# Reading a nanobody interface on a Stenotrophomonas I78 family protein

The target, a peptidase inhibitor I78 family protein from Stenotrophomonas (possibly one domain of it): MTACATPPPGNGNTPPLAAPAEAGDYNCEKADLSEYKGQQSSPELLEQARRKANARHVRVVKPGMAVTMDYRIDRLTVMLDESGRIDSISCG

The starting binder, a 122-residue nanobody: QVQLQESGGGLVQAGGSLRLSCAASGNIDSILSTGWYRQAPGKEREFVASITFTGRTYYADSVKGRFTISRDNAKNTVYLQMNSLKPEDTAVYYCAVSSEYSVDGRVTYDYWGQGTQVTVSS

The predicted pose of the binder on its target:
């Protein structure tokens, strides 16, 4: 028995959004987020940081995960240490 | 290093209901979004519904009002309640998870389940 059957590959299609379009200008370039370094990550803290940074997206990266080289002006990237504390937090 | 196990699929008559489950295990503390997709034979995979760790939900137009996505944090399980099923809903349903969330529900999914078959007969 194998539980590790490979799923069909994602074809890269972003599905059409059925939800209403979200309004607003999301530009994370000028946020000062230094206060978050060292704090324990949580849903509430990440959402507070997203709002402060005016970001549309948040991604979380743990040690050992690959980080893409793409830059997203509307994305907050949160790097965690092994204990789940914020090691760095910045736009991109 | 996230494993996803779908369950709850099966054969049901038109107008009936099913509830799909997606249980996550492994390094689950980085999961910020979970989604359901489906693929019928000969068709492209299509989005069905998604939920963020903050509780926001998103639905494809074709399932709005009939399907409900929800999450049980204690069990690390996401559910898709499917009511008023139609033969057109027949497909393999896949759950997927992302280390990303967004205000518009558009994320890249990092891990995918094996899929569970849903068959709706008239």
């Amino acid at each position: 028995m194998t539980a590790c059957a490979t799923p069909p590959p994602g074809n890269g299609n972003t599905p059409p959004l059925a939800a209403p379009a979200e309004a607003g200008d999301y530009n994370c370039e000028k946020a000062d987020l230094s206060e978050y370094k060292g704090q324990q990550s949580s849903p509430e803290l990440l959402e507070q940081a997203r709002r402060k940074a005016n970001a549309r997206h948040v991604r979380v990266v743990k040690p050992g995960m690959a980080v893409t080289m793409d830059y997203r002006i509307d994305r907050l990237t949160v790097m965690l240490d092994e204990s789940g504390r914020i090691d760095s937090i910045s736009c991109g | 290093q996230v494993q996803l196990q779908e369950s709850g699929g099966g054969l049901v008559q038109a107008g009936g209901s099913l509830r799909l489950s997606c249980a996550a295990s492994g390094n689950i503390d980085s999961i910020l979004s979970t989604g359901w997709y489906r693929q019928a034979p000969g068709k492209e995979r299509e989005f069905v519904a998604s939920i963020t760790f903050t509780g926001r939900t998103y639905y494809a137009d074709s399932v709005k009002g009939r399907f409900t996505i929800s999450r049980d944090n204690a069990k690390n399980t996401v559910y898709l309640q499917m009511n008023s099923l139609k033969p057109e809903d027949t497909a393999v349903y896949y759950c997927a998870v992302s280390s990303e969330y967004s205000v518009d529900g558009r994320v890249t999914y990092d891990y995918w389940g094996q899929g569970t078959q849903v068959t709706v007969s008239s």

The site includes a target helix carrying Pro43, Leu46, Glu47 and Arg50, a strand from His57 to Val60, and loop residues Tyr26, Arg56, Lys62 and Met65. The nanobody's CDR3 lies along the strand, with CDR1 and CDR2 alongside. Numbering is sequential along each chain and follows no antibody scheme.

All structures and binding effects here are inferred by computation, not observed in experiments. Each trial makes its swaps on the template, the best design so far.

## Trial 1: R56S and Y101P

What happens with serine at binder position 56 in CDR2 and proline at 101 in CDR3?

Result: The pair is predicted to destabilize the complex greatly, and no reliable pose emerges. Binder Arg56 only grazes target Glu22 in the template, whereas Tyr101 hydrogen-bonds to target Glu47, rests against Arg50 and Val58, and pairs backbones with Val58. Proline lacks both the ring and a backbone NH, making it the likelier cause.

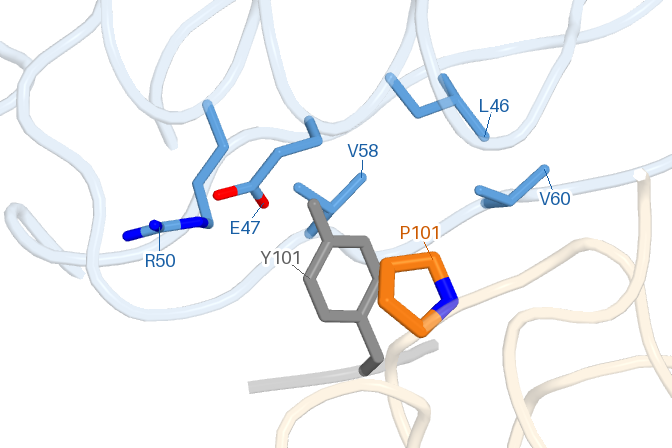
Y101P near target Glu47, Arg50 and Val58, with the old side chain gray, the new one orange and target residues blue. Here and below, any dashes link polar atoms that lie close in one sampled model; only those that persist from model to model count as bonds in the text.

## Trial 2: Y101F and G105A

How does CDR3 respond to losing a hydroxyl and gaining a methyl group?

Result: The variant ranks lower, with an uncertain pose. Phenylalanine cannot make Tyr101's side-chain hydrogen bond to target Glu47. Alanine may also restrict the loop at Gly105, which only brushes target Leu17.

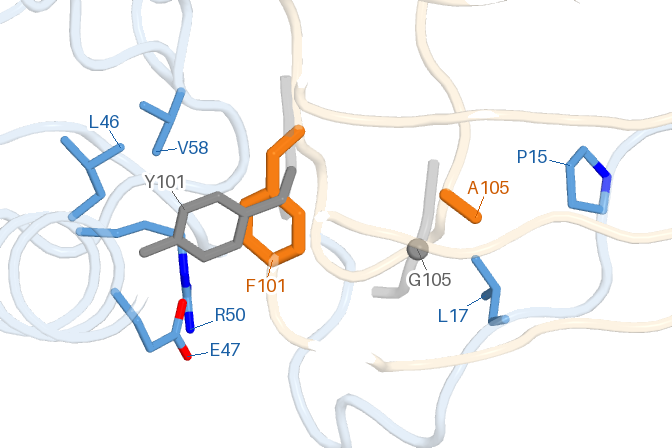
Y101F and G105A near target Leu17, Glu47, Arg50 and Val58.

## Trial 3: D29Y and D104N

What if aspartates in CDR1 and CDR3 both become neutral?

Result: The swaps are predicted to destabilize the complex. Binder Asp29 loses its salt bridge to target Lys62, and Asp104 its bridge to target Arg56. In the shifted pose, Tyr29 finds no lasting partner and Asn104 makes only glancing contacts. Either lost charge could be responsible.

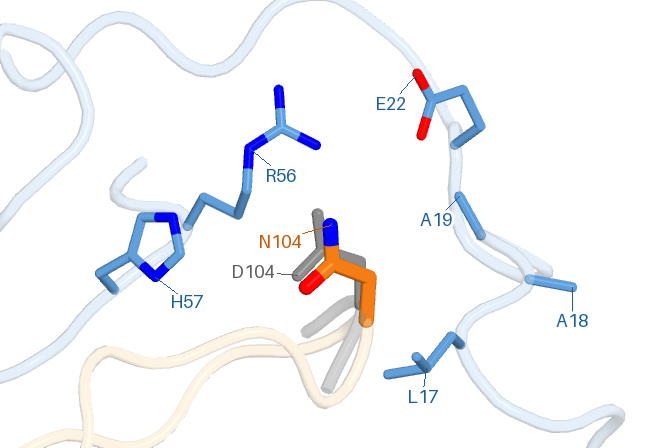
D104N near target Ala18, Ala19 and Arg56.

## Trial 4: D29H and R106L

How do histidine in CDR1 and leucine in CDR3 fare together?

Result: This design ranks lower and cannot be placed with confidence. Binder Arg106 merely skims target Thr14 to Leu17 and His57, so the clearer loss is probably Asp29's negative charge beside target Lys62.

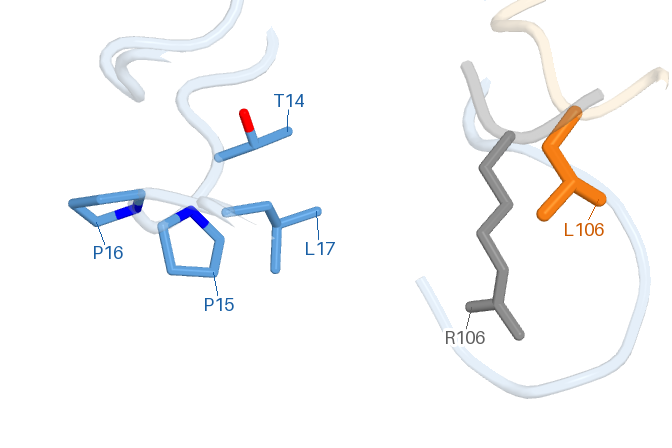
R106L near target Thr14, Pro15, Pro16 and Leu17.

## Trial 5: S99F and D104N

What follows when CDR3 gains an aromatic ring and gives up a charge?

Result: The combination is predicted to destabilize the complex. The pose shifts, with binder Phe99 keeping the backbone hydrogen bond to target Val60 and adding contact with Met65. Asn104 again lacks the salt bridge to target Arg56, a loss the added packing may not offset.

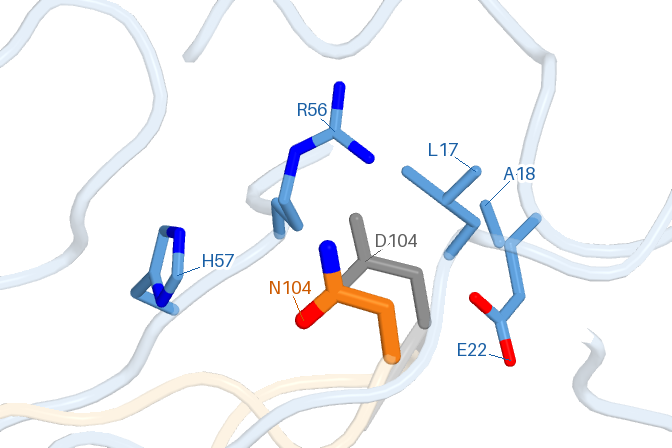
D104N near target Ala18, Arg56 and His57.

## Trial 6: Y101L and V103I

What do leucine and isoleucine do at these two CDR3 positions?

Result: The variant ranks lower, without a dependable pose. Leucine is hydrophobic but cannot reproduce Tyr101's polar link to target Glu47. Binder Val103 sits among target Glu22, Tyr26, Arg50 and Arg56, where isoleucine's extra carbon might also crowd the fit.

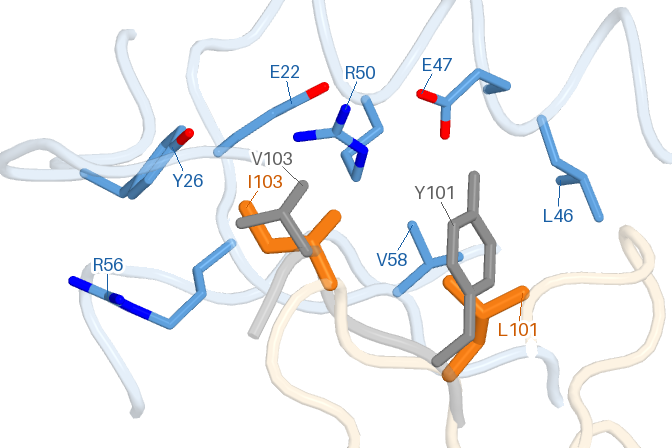
Y101L and V103I near target Tyr26, Glu47, Arg50, Arg56 and Val58.

## Trial 7: F53Y and S102L

What comes of enlarging one side chain in CDR2 and another in CDR3?

Result: The design ranks far lower, and its pose is unresolved. Binder Phe53 lies on target Pro43 and Leu46, a nonpolar patch that may not suit a hydroxyl. Ser102 sits against target His57, where leucine may be too bulky. The effects cannot be separated.

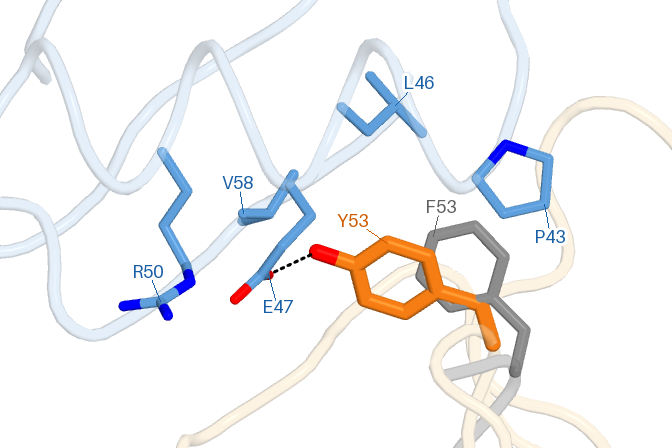
F53Y near target Pro43 and Leu46.

## Trial 8: D104K

What does reversing one CDR3 charge do?

Result: This swap is predicted to destabilize the complex. Binder Lys104 still touches target Arg56, but two positive groups now replace a salt bridge. Binder Ser102 gains a hydrogen bond to target His57, while Val103 loses contact with target Glu22. Together with the asparagine variants, this suggests that position 104 needs its negative charge.

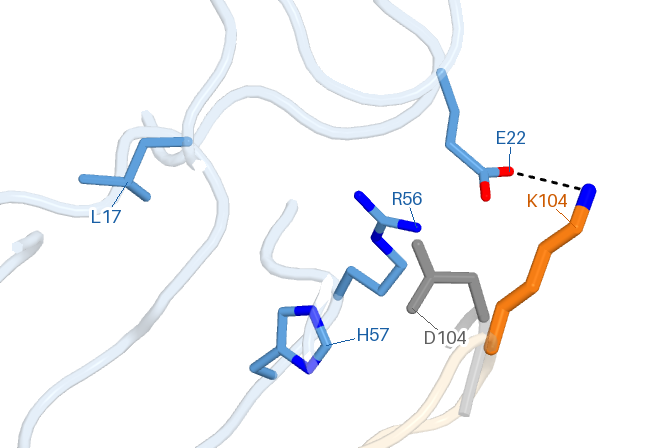
D104K near target Glu22, Arg56 and His57.

## Trial 9: E100A and Y101V

What if two neighboring CDR3 residues become small and nonpolar?

Result: A large destabilization of the complex is predicted, with no trustworthy pose. Binder Glu100 hydrogen-bonds to target His57 and lies against Arg59 in the template. Removing it together with Tyr101's ring probably strips away side-chain support on both sides of the strand pairing.

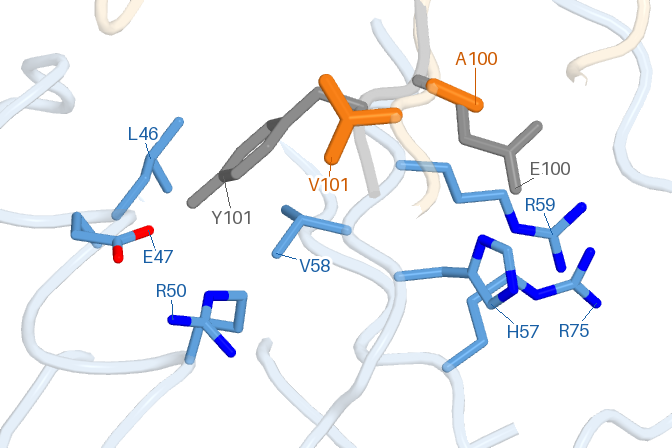
E100A and Y101V, laid onto the earlier design's pose, near target Glu47, His57, Val58 and Arg59.

## Trial 10: S102T

How much does one extra methyl group in CDR3 matter?

Result: The variant ranks lower. Binder Thr102 rests on target His57 just as serine does, so the contacts do not explain the drop. Branching near the backbone may be awkward here.

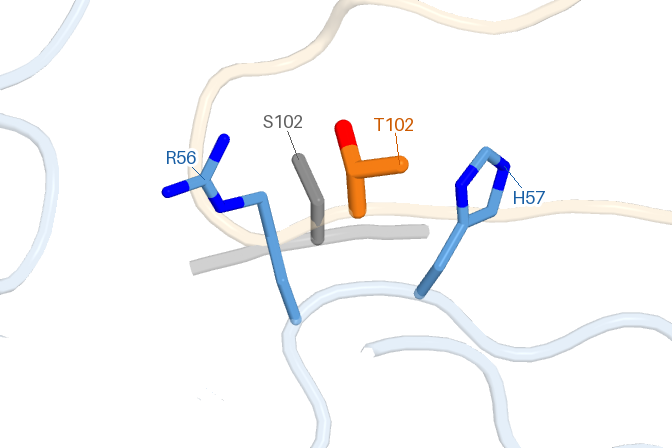
S102T near target Arg56 and His57.

## Trial 11: R106T

What happens when a long, charged CDR3 residue becomes short and neutral?

Result: The swap is predicted to stabilize the complex, and it enters the template. Binder Thr106 grazes only target His57, dropping arginine's faint contacts with Thr14 to Leu17. As the pose shifts, binder Ser30 meets target Met65 and Val103 leaves target Glu22.

Shedding a positive charge may help near an arginine-rich site. Leucine also shed it in trial 4, but D29H could have masked any benefit.

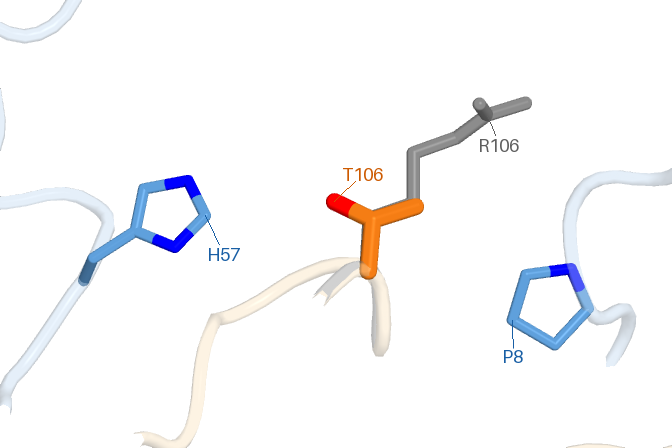
R106T, with the old binder laid onto the new pose, near target Pro8 and His57.

## Trial 12: Y101A

What does trimming this CDR3 tyrosine to alanine do on its own?

Result: The design ranks lower than the new template. Binder Ala101 keeps the backbone bond to target Val58 but loses the Glu47 hydrogen bond and the packing on Arg50 and Val58. The pose shifts, bringing binder Phe53 onto target Val58 and Thr54 onto Glu47, apparently without compensating. This isolates the value of the tyrosine side chain.

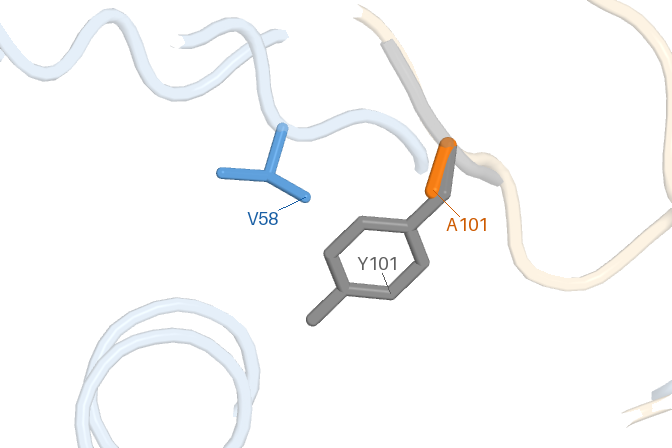
Y101A, with the old binder laid onto the new pose, near target Val58.

## Trial 13: F53I and Y59S

What follows from replacing two aromatic residues in CDR2?

Result: The pair is predicted to stabilize the complex greatly, and both swaps join R106T in the template. Binder Ile53 keeps the contact with target Pro43 but gives up Leu46, while position 59 has no lasting target contact before or after.

These contacts alone do not explain the gain. A smaller hydrophobic residue may let the binder settle better in its shifted pose, but Y59S could also act indirectly.

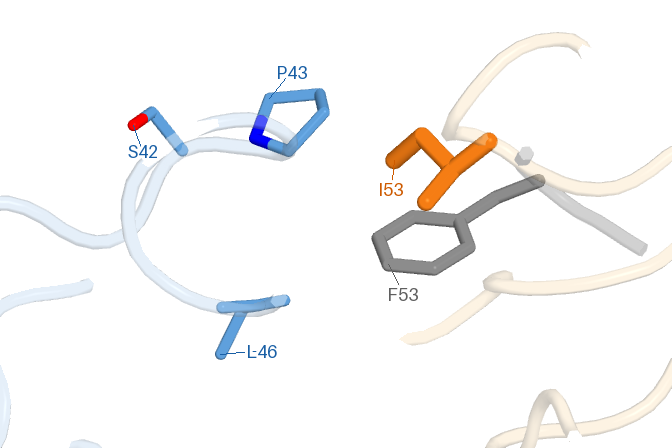
F53I near target Ser42, Pro43 and Leu46.

## Trial 14: T54F

What does a ring at the next CDR2 position do?

Result: The variant ranks lower. Binder Phe54 presses on target Pro43 and Glu47, which threonine only brushes. The pose shifts: binder Tyr101 gains a hydrogen bond to target Leu46's backbone, and Ser30 moves from target Met65 to Lys62. However, binder Leu32 leaves target Arg59, and binder Arg56 loses the salt bridge it now makes with target Glu47. Those losses may outweigh the new packing.

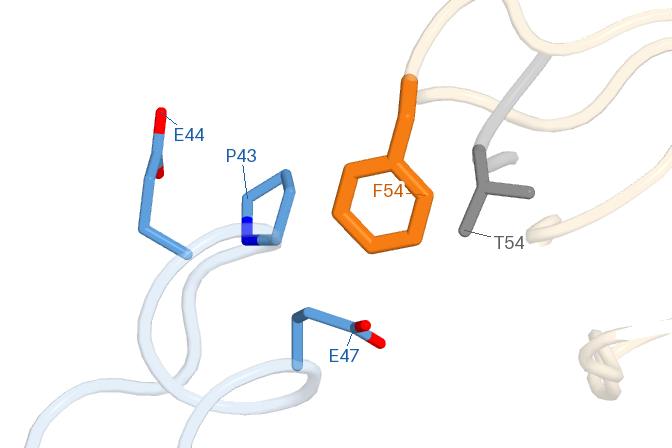
T54F near target Pro43, Glu44 and Glu47.

## Trial 15: L32K and S98G

How does the binder respond to lysine in CDR1 and glycine in CDR3?

Result: These swaps are predicted to destabilize the complex severely. Binder Leu32 nestles against target Leu46, Val58, Arg59 and Val60, but lysine retains only Val60. The pose shifts, adding contacts with target Asn13 and Pro16 and losing Ser30's with Met65. A charge probably suits this largely hydrophobic patch poorly, though Gly98, which has no steady target contact, may also loosen CDR3.

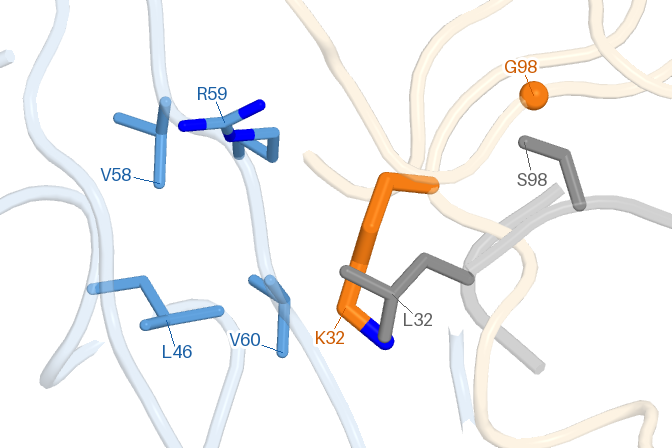
L32K and S98G near target Leu46, Val58, Arg59 and Val60.

## Trial 16: N27W and V103E

What do tryptophan in CDR1 and glutamate in CDR3 bring?

Result: The design ranks far lower. Binder Trp27 gains packing on target Met65, and Glu103 forms a salt bridge with target Arg50 while keeping its backbone bond to target Arg56. Yet valine's packing on target Tyr26, Arg50 and Arg56 disappears, and the shifted pose breaks the bridge from binder Arg56 to target Glu47. Nonpolar fit may matter more than charge at 103, although tryptophan could share the blame.

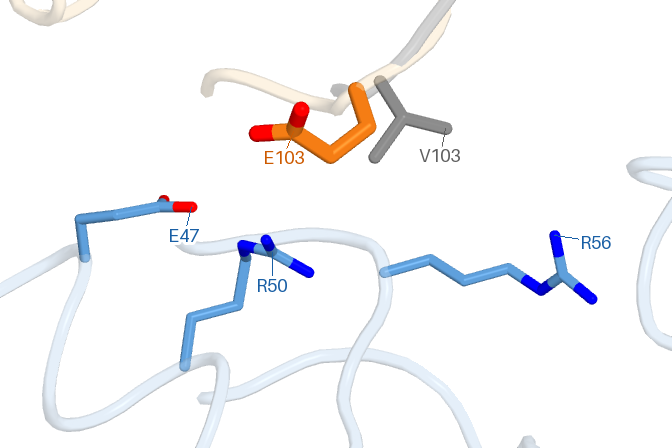
V103E, with the old binder laid onto the new pose, near target Glu47, Arg50 and Arg56.

## Trial 17: S102N

What happens with an amide in place of this CDR3 hydroxyl?

Result: The swap is predicted to destabilize the complex. Binder Asn102 adds a hydrogen bond to target His57 and contact with target Arg56. But the pose shifts, and binder Arg56 loses its bridge to target Glu47, along with an unfavorable approach to Arg50. As with leucine and threonine, a side chain larger than serine may disturb the loop's fit.

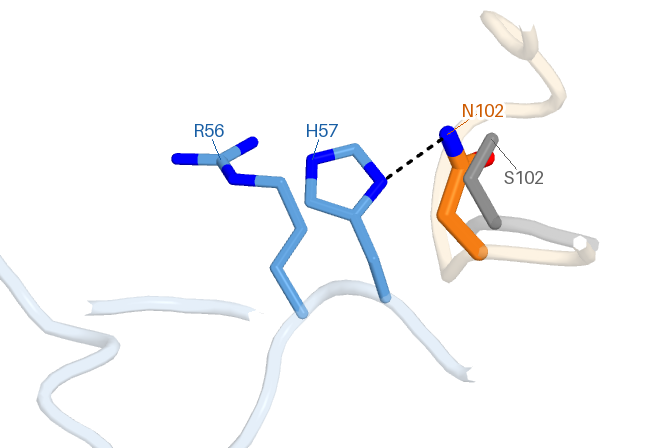
S102N near target Arg56 and His57.

## The resulting design

The best design overall comes from trial 13 and carries F53I, Y59S and R106T: QVQLQESGGGLVQAGGSLRLSCAASGNIDSILSTGWYRQAPGKEREFVASITITGRTYSADSVKGRFTISRDNAKNTVYLQMNSLKPEDTAVYYCAVSSEYSVDGTVTYDYWGQGTQVTVSS

It ranks far higher than the starting nanobody, and its interface is predicted with confidence.

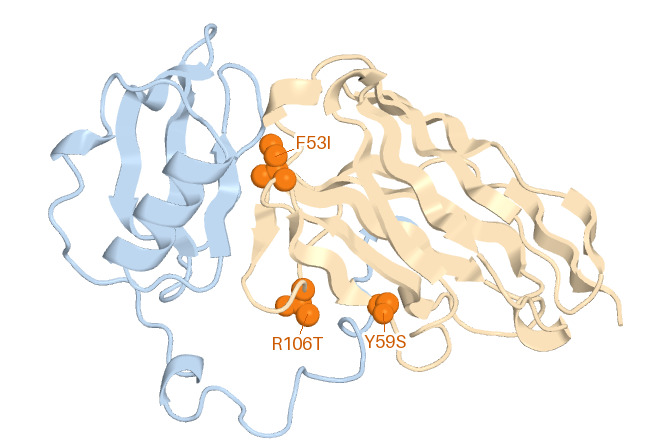
The final complex, with the target pale blue, the binder pale orange and side chains that differ from the start as orange spheres.

## What this target wants from a binder

The predictions favor a CDR3 whose positions 99, 101 and 103 pair backbones with target Val60, Val58 and Arg56. The best-supported side chains are Tyr101, combining a ring with a hydrogen bond to target Glu47, the small Ser102 beside target His57, and the acidic Asp104 opposite target Arg56. A short, neutral threonine is preferred to arginine at 106.

Evidence from paired swaps also favors binder Asp29 facing target Lys62, Glu100 by His57 and Arg59, hydrophobic Leu32 and Val103, and Ile53 on Pro43 together with Ser59. Binder Arg56 bridges to target Glu47, despite lying close to the like charges of Arg50 and Arg51.

The predictions argue against replacing Tyr101, enlarging positions 54 or 102, removing the charge at 104 and, less certainly, charging 32 or 103. A new contact can come with a lower rank, especially when the binder shifts and gives up contacts it already has.